# Designing an antibody Fv against an antirepressor domain

The target is an antirepressor protein C-terminal domain-containing protein from Pseudomonadaceae, possibly a single domain of it: MNRTIREAAQVLGLRESALRAHLRRTKAVNNDGSLAAKHVGGGHLFMDARSRWVEQRKQYSHYAVLMVTEAGIAWLAAQLGVTVTITKHKDAAA

The starting Fv, numbered sequentially along each chain: VH: EVQLVESGAEVKKPGSSVKVSCKASGGTFSDYDITWVRQAPGQGLEWVGGFSPILGLTNYAQKFQGRVTITADESTSTAYMELTSLTSEDTAVYYCARGINYGEWAFGPWGQGTLVTVSS VL: DIQLTQSPSSLSASVGDRVTITCQASQDIDDYLNWYQQKPGKAPNLLIYDASNLQTGVPSRFRGSGSGTDFTFTISSLQPEDIATYYCQQSLYWRATFGQGTRLEIK

Predicted complex (target, then binder):
Amino acid sequence: MNRTIREAAQVLGLRESALRAHLRRTKAVNNDGSLAAKHVGGGHLFMDARSRWVEQRKQYSHYAVLMVTEAGIAWLAAQLGVTVTITKHKDAAA
Amino acid sequence: EVQLVESGAEVKKPGSSVKVSCKASGGTFSDYDITWVRQAPGQGLEWVGGFSPILGLTNYAQKFQGRVTITADESTSTAYMELTSLTSEDTAVYYCARGINYGEWAFGPWGQGTLVTVSS
Amino acid sequence: DIQLTQSPSSLSASVGDRVTITCQASQDIDDYLNWYQQKPGKAPNLLIYDASNLQTGVPSRFRGSGSGTDFTFTISSLQPEDIATYYCQQSLYWRATFGQGTRLEIK
Repeated sequence: MNRTIREAAQVLGLRESALRAHLRRTKAVNNDGSLAAKHVGGGHLFMDARSRWVEQRKQYSHYAVLMVTEAGIAWLAAQLGVTVTITKHKDAAA
Repeated sequence: EVQLVESGAEVKKPGSSVKVSCKASGGTFSDYDITWVRQAPGQGLEWVGGFSPILGLTNYAQKFQGRVTITADESTSTAYMELTSLTSEDTAVYYCARGINYGEWAFGPWGQGTLVTVSS
Repeated sequence: DIQLTQSPSSLSASVGDRVTITCQASQDIDDYLNWYQQKPGKAPNLLIYDASNLQTGVPSRFRGSGSGTDFTFTISSLQPEDIATYYCQQSLYWRATFGQGTRLEIK
């Protein structure tokens, strides 16, 4: 299961801003928030390319969302020294 | 220049507890990460645990889990480390240290150290 | 936990010598390795952070290099006041670990 930074922070027991600060300190992200080259294809983090139609401009706006894999959660948990219990999406509603 | 001043040396009996304080003076340690490191006589440095205000987390080395509590009082700029169920193997100098910057785990200012002696 | 192995465990050198100490990590820690100097009876003192950055106020004869798992600390011209024990420490993982230390003596 892939997660946004907000979702990853929740699983790790952190505020979103705290997780983003950690990613900057460890240079996992560049100053502009994009994924550092060292971590591209590493299986922990990835940029999910997306686009959105902007009616005001009559054109697509392209952007990317930083995502965390299941392996990425364990990797960050190890760095932060936290214990994580994985919750399945379907089971969260039950 | 920030200085970290620790509480005085203590002599304790096995089975008792100790609480060491670490006060920042000449500055603040709000939002800085605080760590505790000990050194047994003639031995190397051993991390005990730390507190990170930015992460909102406290973490302890596995061997101390369940025996150590790290707290802070921001109003007095004082951090505390309490270690319980002491044995002679806990005899060491206990240092506090502060990160060189917010969220950093390279440690700049260190306290002078608190000798804790555990003997019957 | 990350294991850090320093080499050598101790050494003696003459004033003016180039001194080299290594630190090897059990897994990749990028450049998150710090070097401390500890003189007898005193707290550790940070010399180098993030493998190669000299802390403010530290003499330029101290230098660090390396990344990944292999790191090197060098004193370009040993001075009498450099008698100390030197420790490496990783800072990628919050559960900090220290090398076992390298005791440096003057011949």

All structures here are predicted, and every verdict on binding is computed from them rather than measured.

## The CDR3 loops and the outer contacts

Is a variant with G to K at heavy position 103 and S to E at light position 91 worth synthesizing for tighter binding? No, it is predicted to bind far worse. Both original residues hydrogen-bond to target R25 through their backbones, and the variant cannot be placed reliably. Long, charged side chains may crowd that close approach. The starting design remains the incumbent, the best so far.

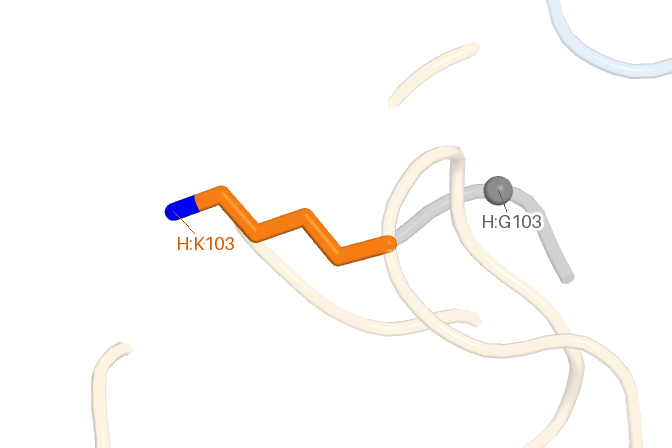
G to K at heavy position 103 is overlaid on the earlier pose, with the old side chain gray, the new one orange and no target residue (blue in other close-ups) near enough to draw. Each close-up shows one of several predicted models, with close polar atoms joined by dashes; the text follows the consensus of the predictions, so the two can differ.

Suppose we introduce L to M at heavy position 55 and D to W at light position 28. Would this be a poorer binder? Yes, the prediction is poorer, so both are dropped. Heavy L55 rests against target L80, and light D28 forms a salt bridge with target K38. Methionine stays hydrophobic, but tryptophan cannot pair charges. With no dependable pose, either mutation could be responsible.

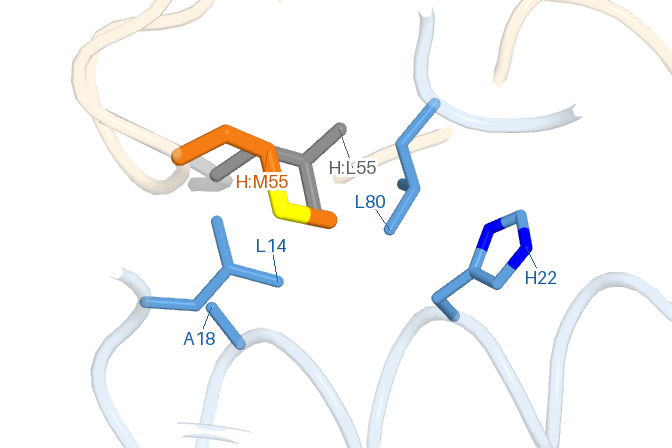
L to M at heavy position 55 appears with target L14, A18, H22 and L80.

Is binding diminished by G to S at heavy position 103, S to Y at light position 91 and Y to D at light position 93? Yes, greatly, according to the prediction, and the incumbent stays. Both backbone partners of target R25 grow again, while light Y93 gives up the ring lying against target A78 and Q79. No clear pose emerges, though crowding near target R25 would fit the first trial too.

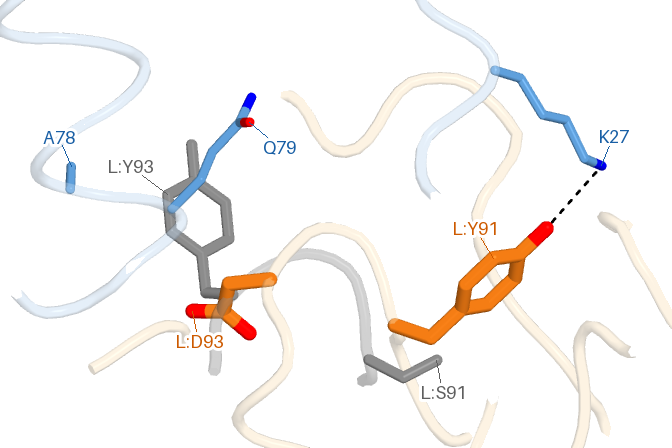
Y to D at light position 93 and S to Y at light position 91 appear with target K27, A78 and Q79.

Would one anticipate weaker predicted binding from W to Q at heavy position 105 with L to H at light position 92? Yes, binding is predicted to weaken, and neither is kept. Heavy W105 covers target H22 and R25, and light L92 touches target T26. Both replacements are more polar, which may cost buried surface, but the variant's placement is too uncertain to tell.

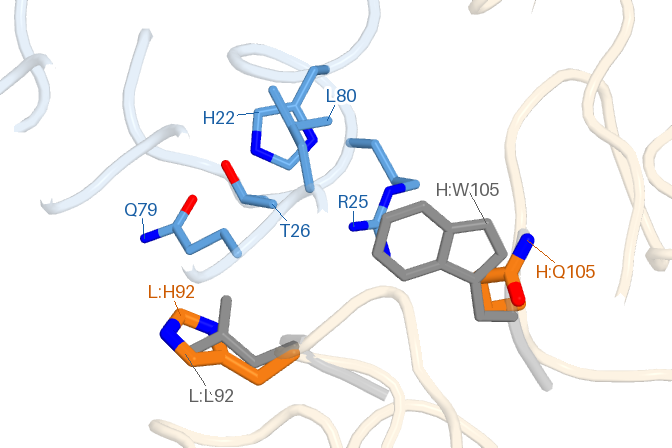
L to H at light position 92 and W to Q at heavy position 105 appear with target H22, R25, T26, Q79 and L80.

## The light chain beside target Q79 and K38

What would you expect from N to T at heavy position 101 with W to I at light position 94? Expect stronger binding, probably; this becomes the incumbent. Heavy 101 makes no lasting target contact in either form. Light I94 keeps tryptophan's backbone bond to target Q79 and its contact with target L80. Heavy L57 now reaches target L80 and light L92 reaches target Q79, while heavy N59 loses its bond to target G81. These small shifts do not clearly explain the gain.

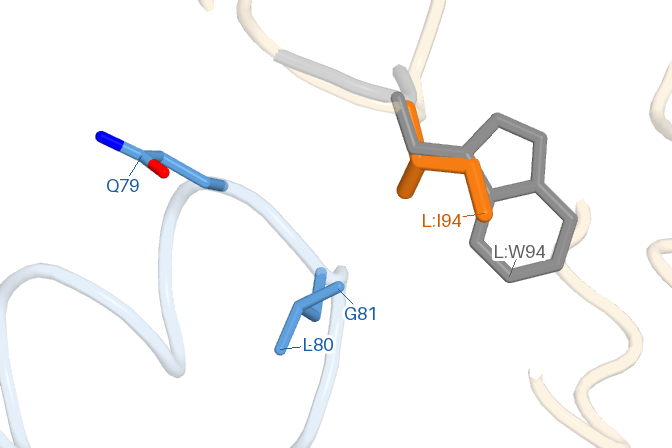
W to I at light position 94 appears with target Q79, L80 and G81.

Do D to V at light position 30 and I to W at light position 94 make a stronger binder? Yes, it is predicted stronger and takes over as incumbent. Light 30 trades a salt bridge with target K38 for packing against target K38 and H39. Light D31 switches its salt bridge from target K27 to K38, and light Y32 gains a hydrogen bond to target H39. Valine seems to add nonpolar contact while its neighbour pairs the charge. The restored light W94 keeps the backbone bond to target Q79, though it and heavy L57 loosen against target L80.

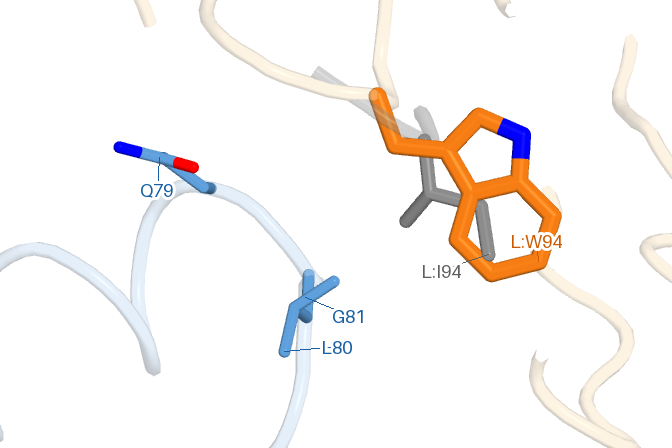
I to W at light position 94 appears with target Q79, L80 and G81.

## Heavy CDR2 and light CDR1

Is it worth making L to V at heavy position 57, Y to W at heavy position 102 and Y to N at light position 32? No, binding is predicted to be far worse, and the incumbent holds. Heavy L57 only grazes the target, and heavy Y102 lies against target K27. Light Y32 both contacts and hydrogen-bonds to target T26 and H39, a span asparagine is probably too short to cover. The pose is unresolved, so that remains an inference.

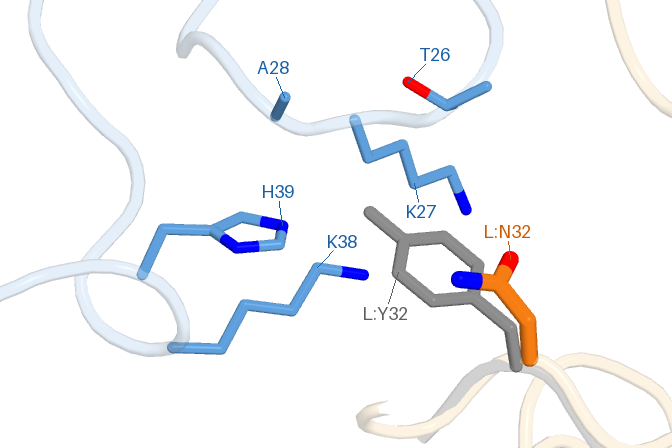
Y to N at light position 32 is overlaid on the earlier pose beside target T26, K27, A28, K38 and H39.

Suppose the mutations are L to P at heavy position 57, N to A at heavy position 59 and D to N at light position 50. Would binding suffer? Yes, severely in the prediction, so none is retained. Alanine cannot make heavy N59's hydrogen bond to the target L80 backbone, proline may distort CDR2, and light 50 loses a negative charge near target K27. No trustworthy pose separates these possibilities.

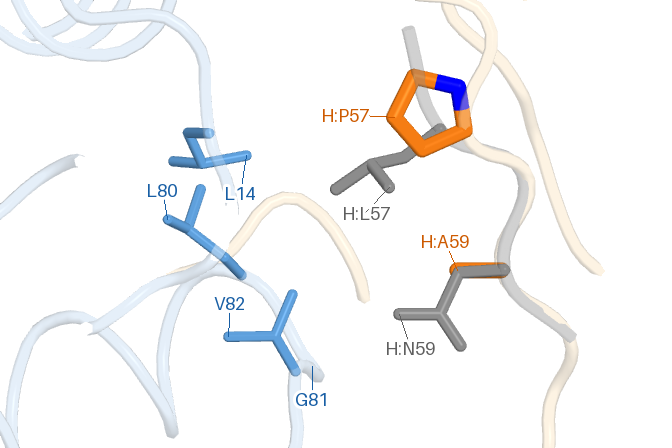
L to P at heavy position 57 and N to A at heavy position 59 are overlaid on the earlier pose beside target L14, L80, G81 and V82.

Is binding diminished by L to M at heavy position 57, D to I at light position 31 and Y to E at light position 32? Yes, the computed drop is large, and the incumbent stands. Heavy L57 has little contact to lose, but the light mutations remove the acid paired with target K38 and the ring bridging target T26 and H39. Those losses may be why the model cannot settle on a pose.

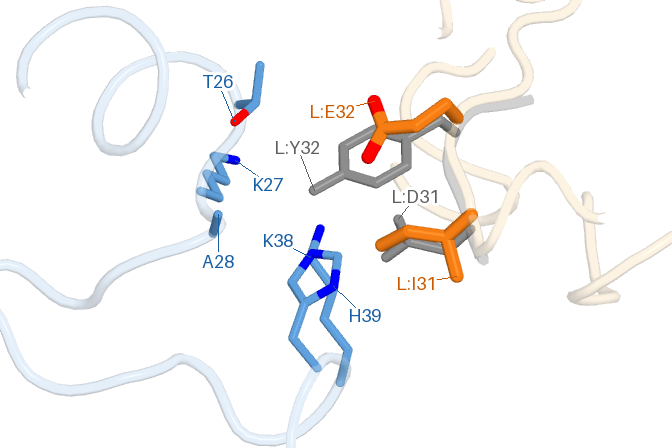
Y to E at light position 32 and D to I at light position 31 are overlaid on the earlier pose beside target T26, K27, A28, K38 and H39.

## The heavy loops near target R25 and K27

Would one anticipate weaker modelled binding from I to H at heavy position 54, I to F at heavy position 100 and Y to V at heavy position 102? Yes, it is expected to weaken, so these are set aside. Heavy 54 loses its backbone bond to target R15, and valine at heavy 102 no longer reaches target K27. Heavy F100 merely brushes target R25, which, even with heavy L57 gaining contact with target V82, seems too little compensation.

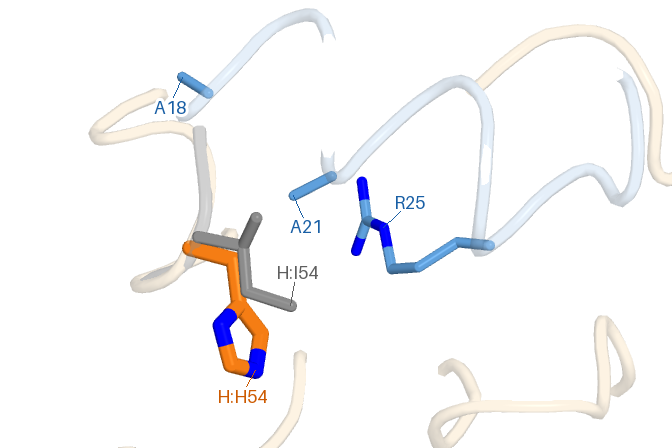
I to H at heavy position 54 appears with target A18, A21 and R25.

What would you expect from G to S at heavy position 99, Y to D at heavy position 102 and E to M at heavy position 104? Expect stronger binding; all three enter the incumbent. Heavy D102 replaces simple packing against target K27 with a salt bridge and a backbone hydrogen bond. Heavy M104 gives up glutamate's hydrogen bond to target H22, but lies along target H22, R25 and T26 and bonds backbone to backbone with R25. Heavy S99 just skims target R25. An acid for the lysine and a flexible nonpolar chain beside it plausibly share the credit.

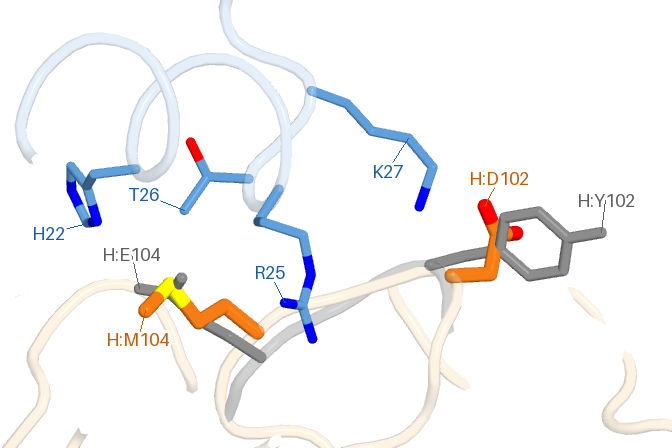
E to M at heavy position 104 and Y to D at heavy position 102 appear with target H22, R25, T26 and K27.

## The surface around target H22, W75 and L80

Do D to E at heavy position 31, L to V at heavy position 55 and L to F at light position 92 give a stronger binder? No, a much weaker one is predicted, and they are discarded. Heavy D31 has no steady partner. Heavy L55 touches target A18 and L80, and light L92 fits against target W75 and Q79. Valine may fall short and phenylalanine may fit awkwardly, but no reliable pose confirms either.

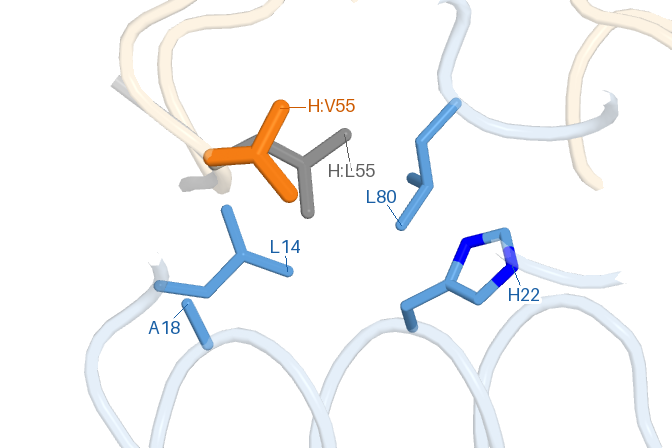
L to V at heavy position 55 appears with target L14, A18, H22 and L80.

Is W to N at heavy position 105 with L to Y at light position 92 worth synthesizing? No, it probably binds worse, as modelled, and the incumbent remains. Light Y92 gains hydrogen bonds to target W75 and Q79. However, heavy N105 loses tryptophan's contacts with target H22 and L80, heavy L55 leaves target L80, and heavy G103 and M104 loosen from target R25. As with glutamine earlier, a smaller polar residue seems a poor substitute for the broad ring.

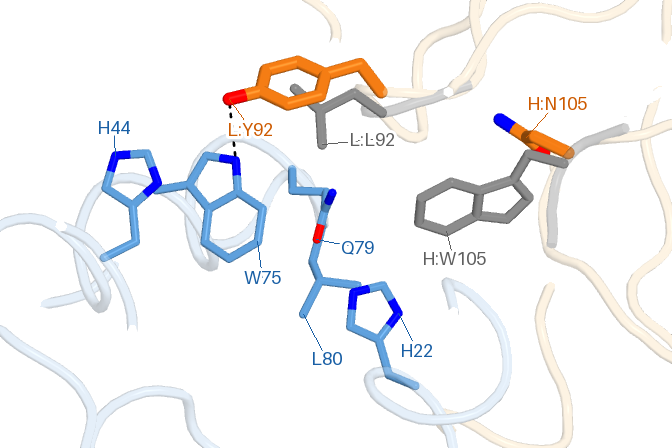
L to Y at light position 92 and W to N at heavy position 105 appear with target H22, H44, W75, Q79 and L80.

## Light position 32 and the CDR3 loops

Suppose D to S at heavy position 102, G to P at heavy position 108 and Y to H at light position 32 were present. Would the binder be poorer? Yes, far poorer by prediction, so the incumbent is unchanged. Heavy S102 loses both bonds to target K27, although light D31 picks up that lysine. Light H32 still holds target T26 but misses target K38 and H39, presumably for lack of reach. Heavy 108 stays clear of the target, and heavy G103 loses its bond to target R25.

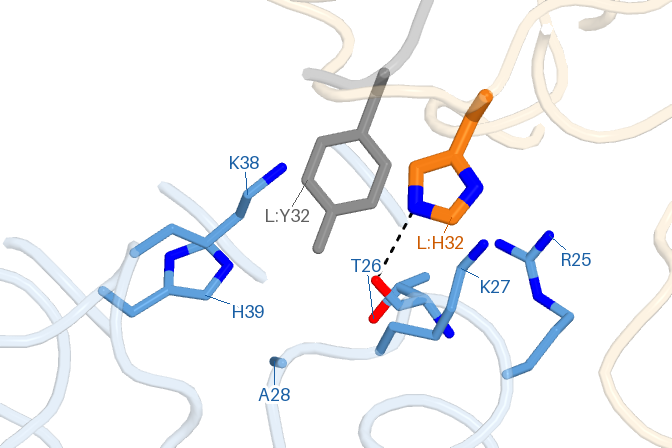
Y to H at light position 32 appears with target R25, T26, K27, A28, K38 and H39.

Is binding diminished by Y to H at light position 32, L to F at light position 92 and Y to P at light position 93? Yes, sharply in the model, and all are rejected. The pose shifts: light H32 has no steady contact, light F92 leaves target W75, and light P93 keeps target Q79 but not A78. New contacts from heavy L55 and light W94 to target H22 apparently cannot offset these losses.

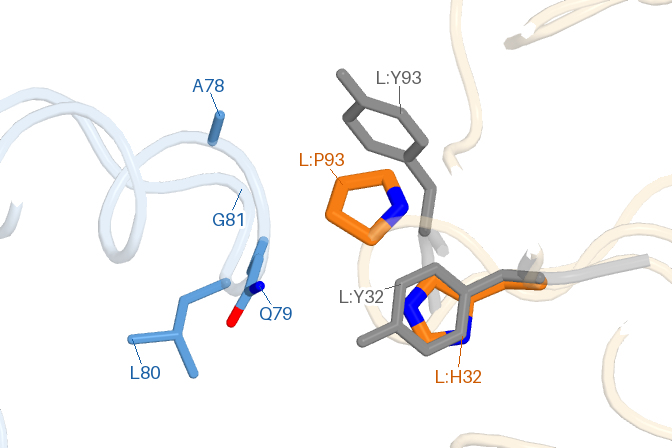
Y to H at light position 32 and Y to P at light position 93 appear with target A78, Q79, L80 and G81, with the old binder overlaid on the new pose.

Would one anticipate weaker computed binding from Y to H at light position 32 with W to I at light position 94? Yes, binding is predicted to be much weaker, and the incumbent stays. No convincing pose forms. Isoleucine at light 94 preserved the contacts with target Q79 and L80 in an earlier design, so suspicion falls mainly on losing light Y32's hold on target T26, K38 and H39.

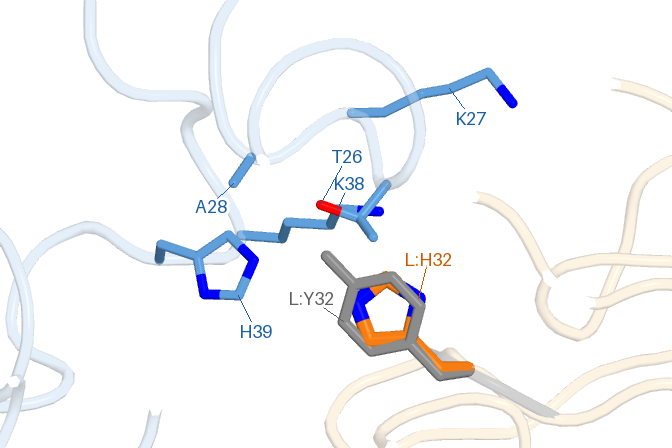
Y to H at light position 32 is overlaid on the earlier pose beside target T26, K27, A28, K38 and H39.

What would you expect from P to S at heavy position 53, L to Q at light position 92 and Y to E at light position 93? Expect stronger binding, probably, making this the incumbent. Light Q92 stays against target W75 and adds a backbone hydrogen bond to target Q79. Light E93 retains the contacts with target A78 and Q79, so no ring seems needed there. Heavy 53 loses a faint touch on target R15, and heavy L55 moves from target A18 to H22. The new bond may help, but no mutation is isolated.

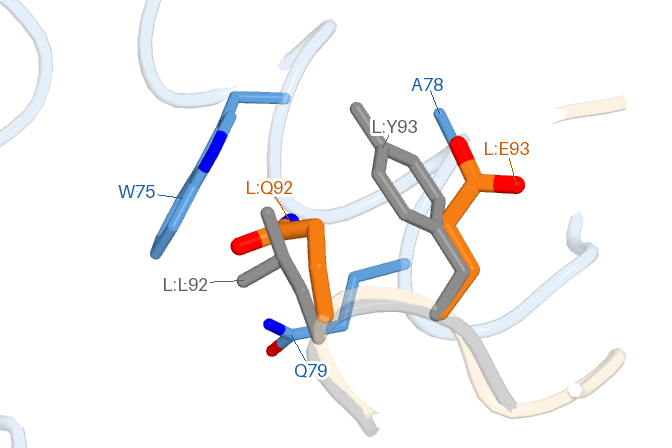
Y to E at light position 93 and L to Q at light position 92 appear with target W75, A78 and Q79.

## What this target wants

That design is the best overall, with a confidently modelled interface and far better predicted binding than the start: VH: EVQLVESGAEVKKPGSSVKVSCKASGGTFSDYDITWVRQAPGQGLEWVGGFSSILGLTNYAQKFQGRVTITADESTSTAYMELTSLTSEDTAVYYCARSITDGMWAFGPWGQGTLVTVSS VL: DIQLTQSPSSLSASVGDRVTITCQASQDIVDYLNWYQQKPGKAPNLLIYDASNLQTGVPSRFRGSGSGTDFTFTISSLQPEDIATYYCQQSQEWRATFGQGTRLEIK

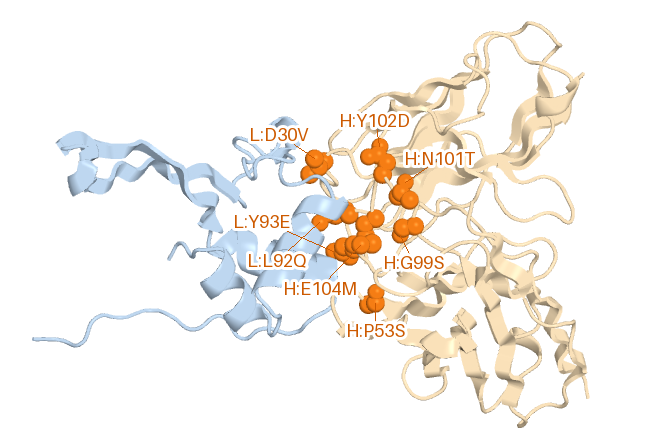
The whole final complex shows the target in pale blue, the binder in pale orange and side chains that differ from the start as orange spheres.

The predictions favor heavy CDR3 lying along target H22 to K27, with an acid at 102 for the lysine, glycine at 103 for a close backbone approach, methionine at 104 and tryptophan at 105. At target K38 and H39, they favor nonpolar light V30, acidic D31 and, above all, the long, hydrogen-bonding ring of Y32. Light D50 offers target K27 another acid.

Along target W75 to L80, they favor light Q92 and E93, polar side chains long enough to pack, and a hydrophobic residue at light 94 whose backbone bonds to target Q79. Heavy L55 and N59 hold target L80 through nonpolar contact and a hydrogen bond.

The predictions argue against replacing light Y32, shrinking heavy W105, enlarging heavy G103 or light S91, putting rings at light 92, and removing the acids now paired with the target's lysines. Because every trial combines mutations, each single-position preference remains an inference.